# Side-chain replacements in a nanobody designed against TusC

The target was the sulfurtransferase TusC from Gammaproteobacteria.

Target sequence: MNKPKTKKLLFLFRHAPYGSALAKEGIDAVLAASAYDQDLSVLFMDDGVFQLLKHQKPDDIEEKNIINILSAFTLYDIQSLFVCQESLAERGLRNTDIAIGINIVAHNTVSQLLSQQDHILSF

Starting nanobody, numbered sequentially rather than by an antibody scheme: QVQLQESGGGLVQAGGSLRLSCAASGNTSSIDAMGWYRQAPGKEREFVAGIYSRRTYYADSVKGRFTISRDNAKNTVYLQMNSLKPEDTAVYYCAAFDLEYLYIYWGQGTQVTVSS

All structures and binding effects described here, however plausible, were computed rather than measured.

## 1. A33P and L102I

A33P in CDR1 and L102I in CDR3 were together predicted to impair binding. Neither this mutant nor the starting nanobody could be placed reliably on TusC, so contacts offered no explanation. The starting sequence remained the working design.

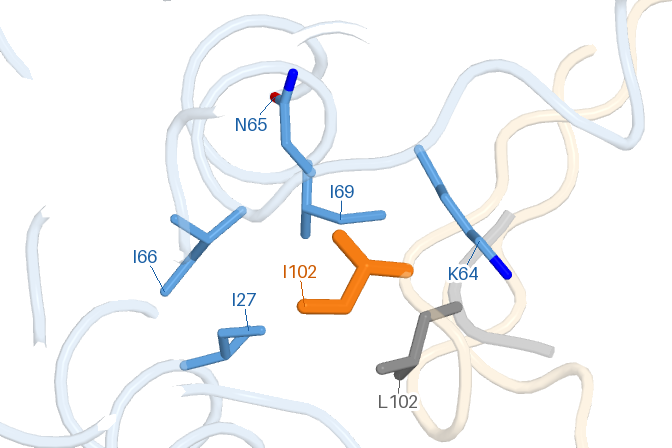
L102I near target I27, I66 and I69, with the earlier binder overlaid on the mutant's pose (old side chain gray, new orange, target residues blue). Only one of the repeated predictions is pictured each time, with dashes for its possible hydrogen bonds; only those that persist from model to model count as bonds in the text.

## 2. A33L and R55E

With A33L in CDR1 and R55E in CDR2, predicted affinity was lower. The binding mode stayed uncertain, leaving the effects of added bulk and reversed charge unresolved, and the pair was dropped.

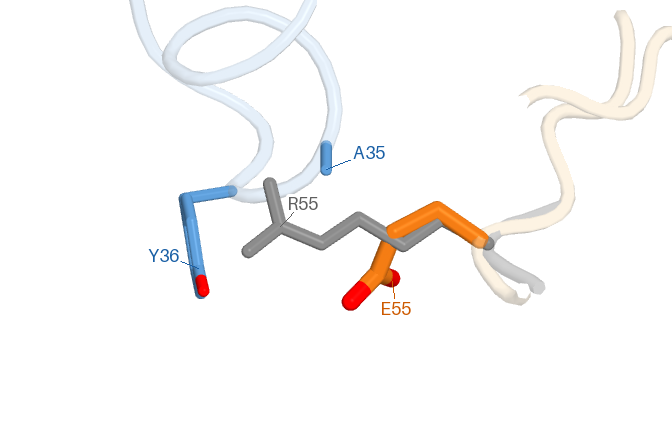
R55E near target A35 and Y36, with the earlier binder overlaid on the mutant's pose.

## 3. F97W and L102F

The CDR3 replacements F97W and L102F were computed to be unfavorable. Both enlarged hydrophobic side chains, but there was still no dependable model of the complex to interpret. Neither was kept.

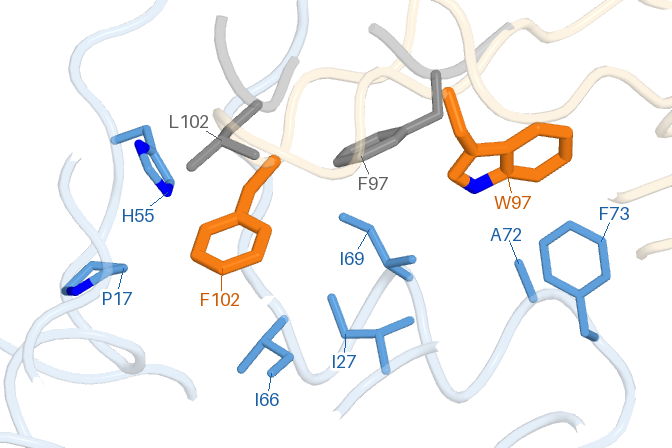
F97W and L102F near target I27, I69 and F73, with the earlier binder overlaid on the mutant's pose.

## 4. Y52Q and Y57N

Y52Q and Y57N, both in CDR2, were predicted to improve binding. A defined pose emerged, in which binder Q52 hydrogen-bonded to target S34 and lay against Y76, while binder N57 hydrogen-bonded to the backbone of target T74 and rested on D77. The smaller amides may have reached polar partners more easily than the tyrosine rings. This mutant became the working design.

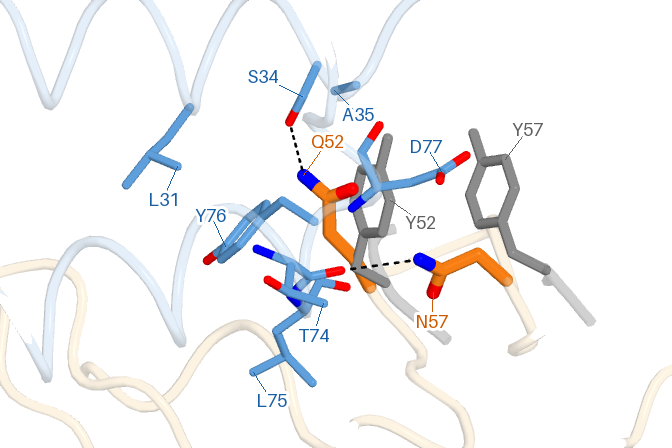
Y52Q and Y57N with target S34, T74, Y76 and D77.

## 5. G35I and L102F

Predicted affinity was much lower with G35I in CDR1 and L102F in CDR3. In the working design, G35 grazed target L75 and L102 lay against target K24 and I27. The mutant had no reliable placement, possibly because one or both larger side chains crowded the interface, and it was discarded.

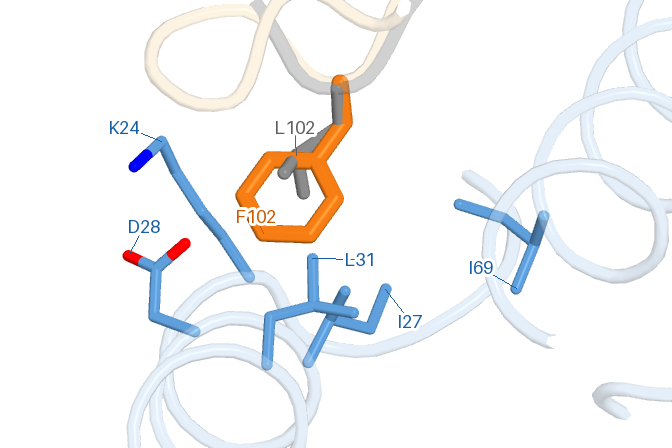
L102F near target K24, I27 and D28, with the mutant overlaid on the earlier design's pose.

## 6. A33N and F97Y

Combining A33N in CDR1 with F97Y in CDR3 was computed to be unfavorable. A33 had contacted target L75 and Y76, and F97 had contacted target L31, A72 and Y76. The mutant's pose was uncertain, perhaps because polar groups suited this largely nonpolar patch poorly. A33 and F97 were retained.

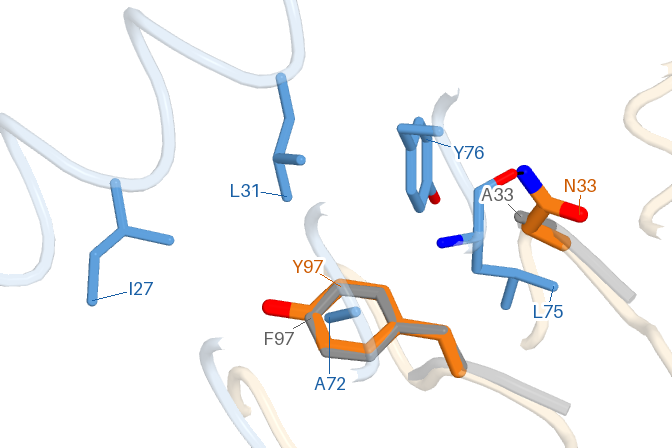
A33N and F97Y with target L31, A72, L75 and Y76.

## 7. G50P and Y103N

G50P in CDR2 and Y103N in CDR3 were predicted to impair binding. P50 met target L75 more fully than glycine had, and N103 hydrogen-bonded to target N68, which tyrosine had only brushed. Binder R54 and F97 also gained contacts, while binder N57 traded its bond to the target T74 backbone for one to D77. These gains did not explain the result, although proline may have strained the binder's backbone. The pair was dropped.

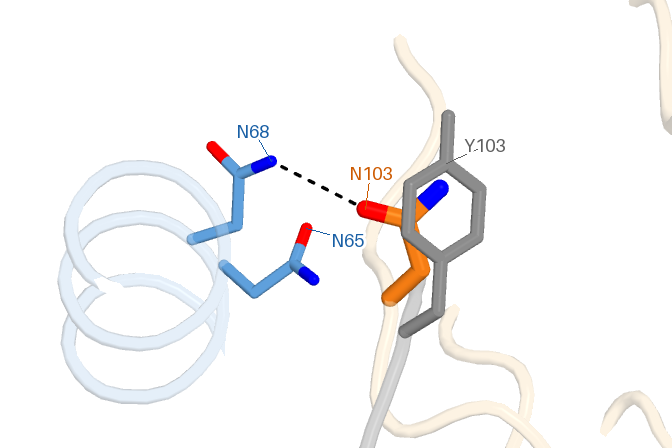
Y103N with target N65 and N68.

## 8. M34T and I104N

For M34T in CDR1 with I104N in CDR3, predicted affinity was lower. Binder position 34 stayed at the fringe of target L75. I104 had rested on target N68, whereas N104 only skimmed N68, S71, A72 and L75, suggesting a loss of nonpolar packing. The working design was unchanged.

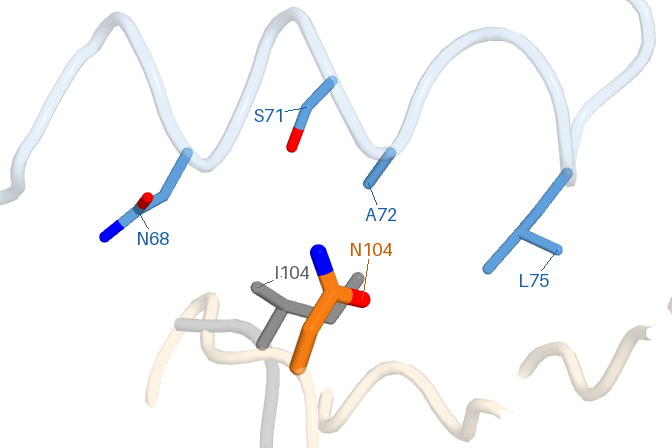
I104N with target N68, S71, A72 and L75.

## 9. L102Q and I104M

L102Q and I104M in CDR3 were computed to be favorable. Q102 preserved leucine's contacts with target K24 and I27, reached K64, and added hydrogen bonds to the K24 backbone and to D28. M104 extended isoleucine's contact with target N68 to S71, A72 and L75, plausibly because its flexible chain could follow the helix surface. In the binder framework, Y37 came against target S71 and W106 hydrogen-bonded to N68. Both replacements entered the working design, with their separate contributions unresolved.

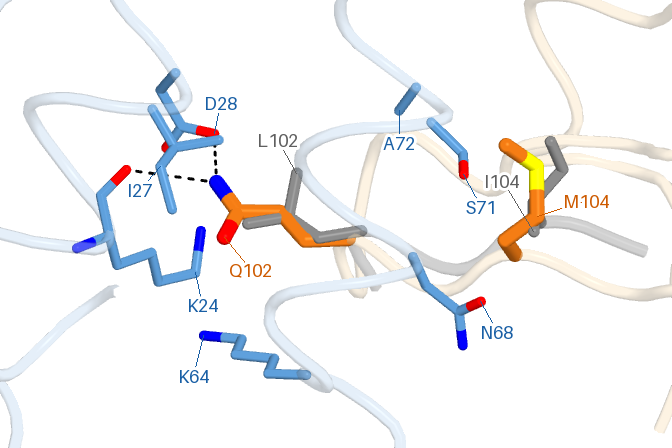
L102Q and I104M with target K24, I27, D28, N68, S71 and A72.

## 10. N57Y and Q102K

The CDR2 reversion N57Y, paired with Q102K in CDR3, was predicted to impair binding. Y57 lay against target Y76 and D77 but lacked asparagine's bond to the T74 backbone. K102 formed a salt bridge with target D28 while giving up glutamine's contacts with K24, I27 and K64. Binder Y37 shifted from target S71 to a hydrogen bond with T74, and binder L99 left target L31. The new interactions apparently did not repay the losses, and the mutant was set aside.

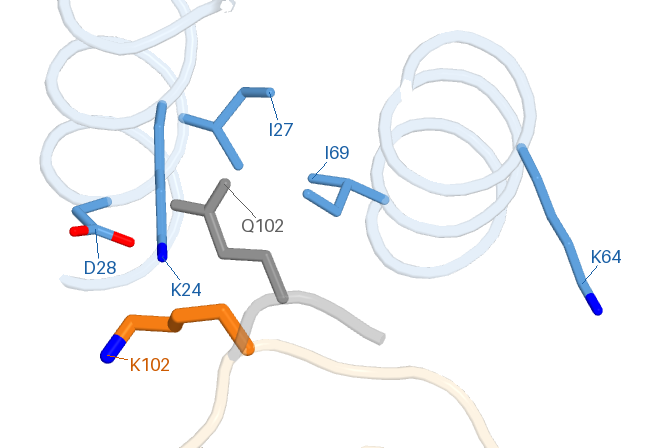
Q102K with target K24, I27, D28 and K64.

## 11. G50E and Y103F

G50E in CDR2 and Y103F in CDR3 were computed to be strongly unfavorable. The mutant could not be positioned with confidence. Because Y103 had made no persistent target contact, the likelier cause was a charged side chain at binder position 50, close to the hydrophobic target L75. Neither replacement was kept.

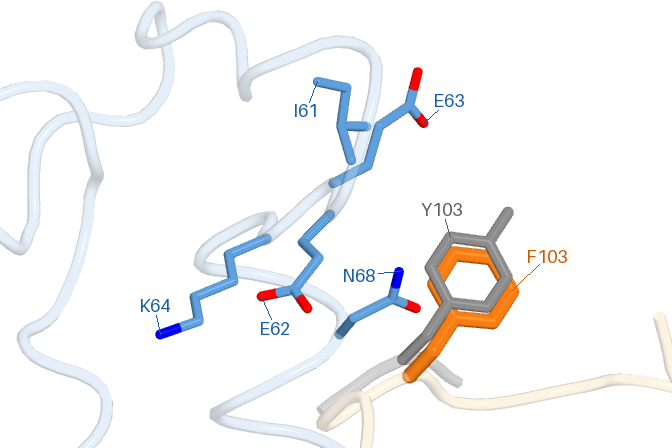
Y103F near target E62, K64 and N68.

## 12. R55E and Q102N

Predicted affinity was lower with R55E in CDR2 and Q102N in CDR3. E55 lost arginine's hydrogen bond to the target S34 backbone and found no stable partner. N102 still bonded to target D28 but, one methylene shorter than glutamine, seemed unable to reach K24, I27 and K64. The pair was discarded.

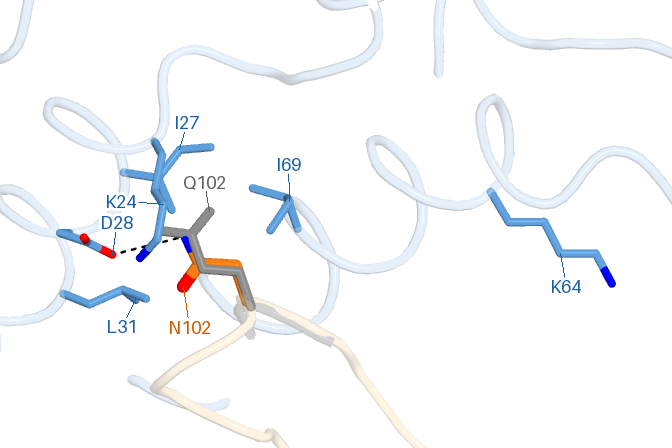
Q102N with target K24, I27, D28 and K64.

## 13. G50R and Q102Y

G50R in CDR2 with Q102Y in CDR3 was predicted to impair binding severely, and no dependable pose remained. Arginine brought bulk and charge to a site beside target L75, while tyrosine removed the amide that had bonded to target K24 and D28. Either could have been responsible, and both were dropped.

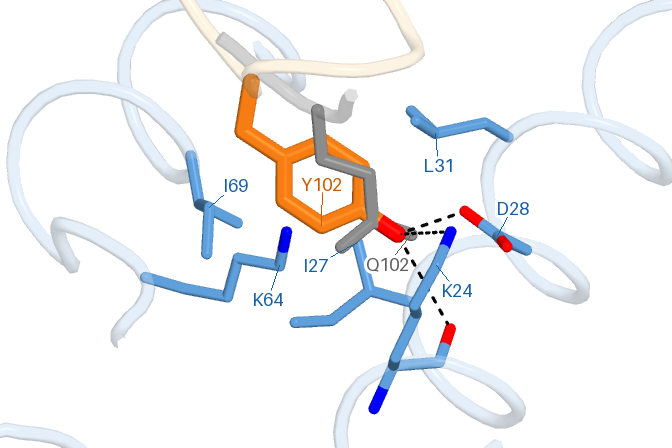
Q102Y with target K24, I27, D28 and L31.

## 14. R55L and L99P

R55L in CDR2 and L99P in CDR3 left predicted affinity essentially unchanged. L55 lost the bond to the target S34 backbone, and P99 exchanged leucine's packing against target L31 for glancing contacts with D28 and Y76. The lost interactions may have been worth little, or their loss may have been offset. The working design stayed as it was.

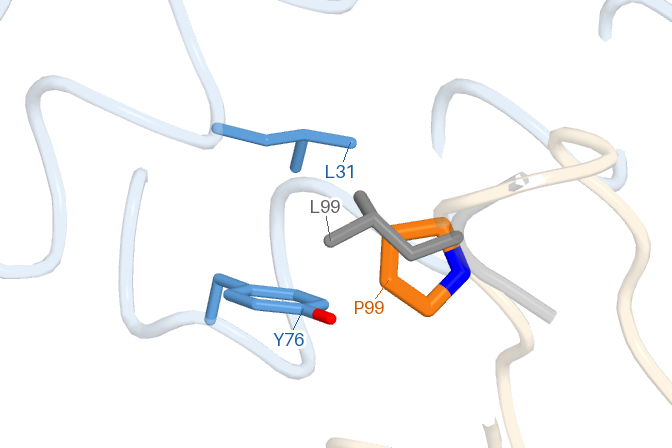
L99P with target L31 and Y76.

## 15. Q52R and L99R

With Q52R in CDR2 and L99R in CDR3, predicted affinity was higher. Q52 had by this stage only leaned on target Y76, and R52 added a hydrogen bond to that residue's backbone. R99 kept leucine's contact with target L31 and formed a salt bridge with D28, which binder Q102 ceased to bond. Binder R55 moved its backbone bond from target S34 to A35. Arginine probably suited both sites by combining a long stem for packing with a charged, hydrogen-bonding tip. This mutant became the working design.

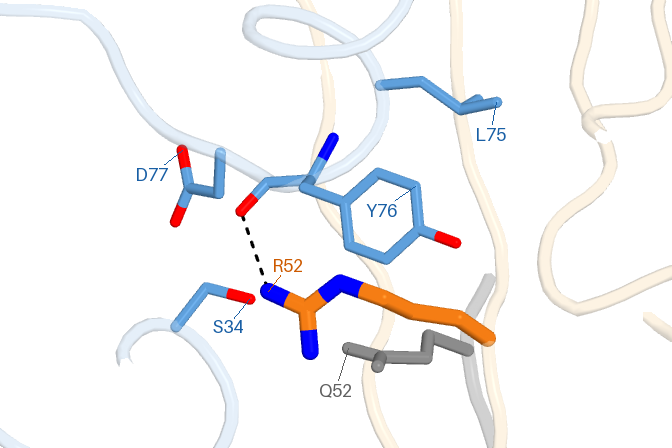
Q52R with target S34, L75, Y76 and D77.

## 16. R55Q and Y105L

R55Q in CDR2 and Y105L in CDR3 were computed to be unfavorable. Q55 kept the bond to the target A35 backbone but lost the salt bridge that R55 made with target D37 in the working design. Neither residue at binder position 105 engaged TusC consistently. Binder R52 and Q102 gained bonds to target S34 and D28, respectively, while binder E44 left target I100. The missing charge pair was a plausible cause, and the mutant was not kept.

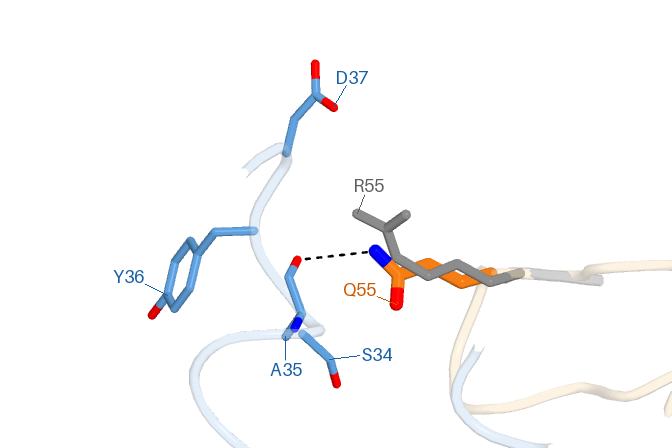
R55Q with target S34, A35, Y36 and D37.

## 17. Y101K and Y105D

Predicted affinity was about the same after the CDR3 replacements Y101K and Y105D. Neither tyrosine had held a lasting target contact. K101 only brushed target K64 and D105 remained unengaged, although binder R99 gained a contact with target A32. Both sites appeared peripheral, and the replacements were not adopted.

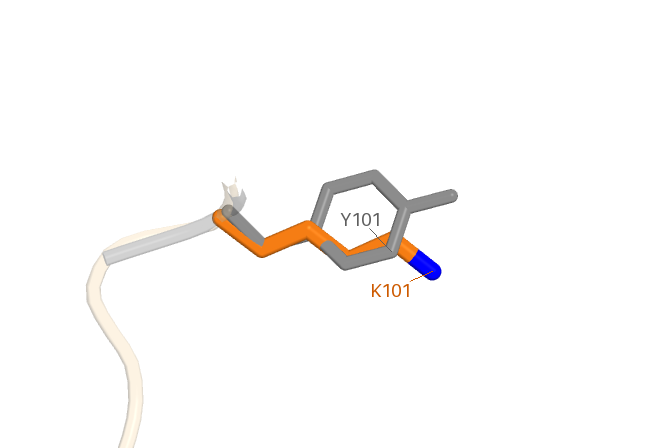
Y101K, with no target residue close enough to be drawn.

## Final design and target preferences

Mutant 15 was the best design overall, carrying Y52R, Y57N, L99R, L102Q and I104M relative to the start. Its predicted affinity was much higher than that of the starting nanobody, and its interface was modelled with moderate confidence.

Final sequence: QVQLQESGGGLVQAGGSLRLSCAASGNTSSIDAMGWYRQAPGKEREFVAGIRSRRTNYADSVKGRFTISRDNAKNTVYLQMNSLKPEDTAVYYCAAFDREYQYMYWGQGTQVTVSS

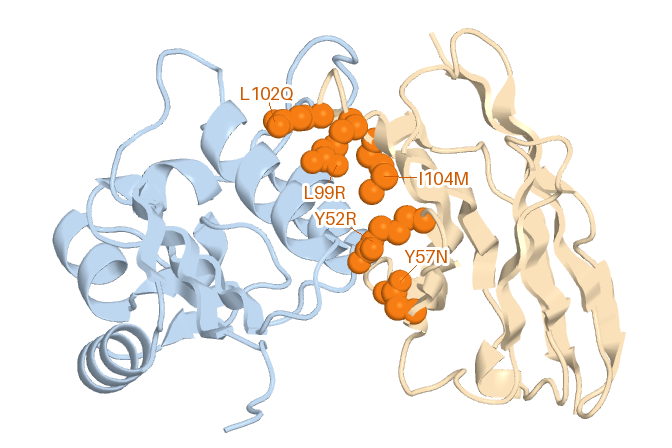
The final complex, with the target pale blue, the binder pale orange and side chains that differ from the start as orange spheres.

The predictions favored a nonpolar center with polar contacts around it, although every replacement was tested in a pair. Binder A33, F47, F97 and M104 together covered target L31, I69, A72, L75 and Y76, with a small side chain at 33, aromatic rings at 47 and 97, and a flexible hydrophobic chain at 104. Binder D32, Y37 and W106 added hydrogen bonds to target Y76, the S71 backbone and N68, respectively.

At the margins, the models favored arginines at binder positions 99 and 55, opposite target D28 and D37. They also favored side chains able to bond to the target backbone: R52 to Y76, R55 to A35, N57 to T74 and Q102 to K24.

The predictions argued against replacing binder G35 or G50 beside target L75, adding polar groups at binder positions 33 and 97, or placing asparagine at 104. Aromatic residues, lysine and asparagine at binder position 102 likewise appeared only in mutants with lower predicted affinity.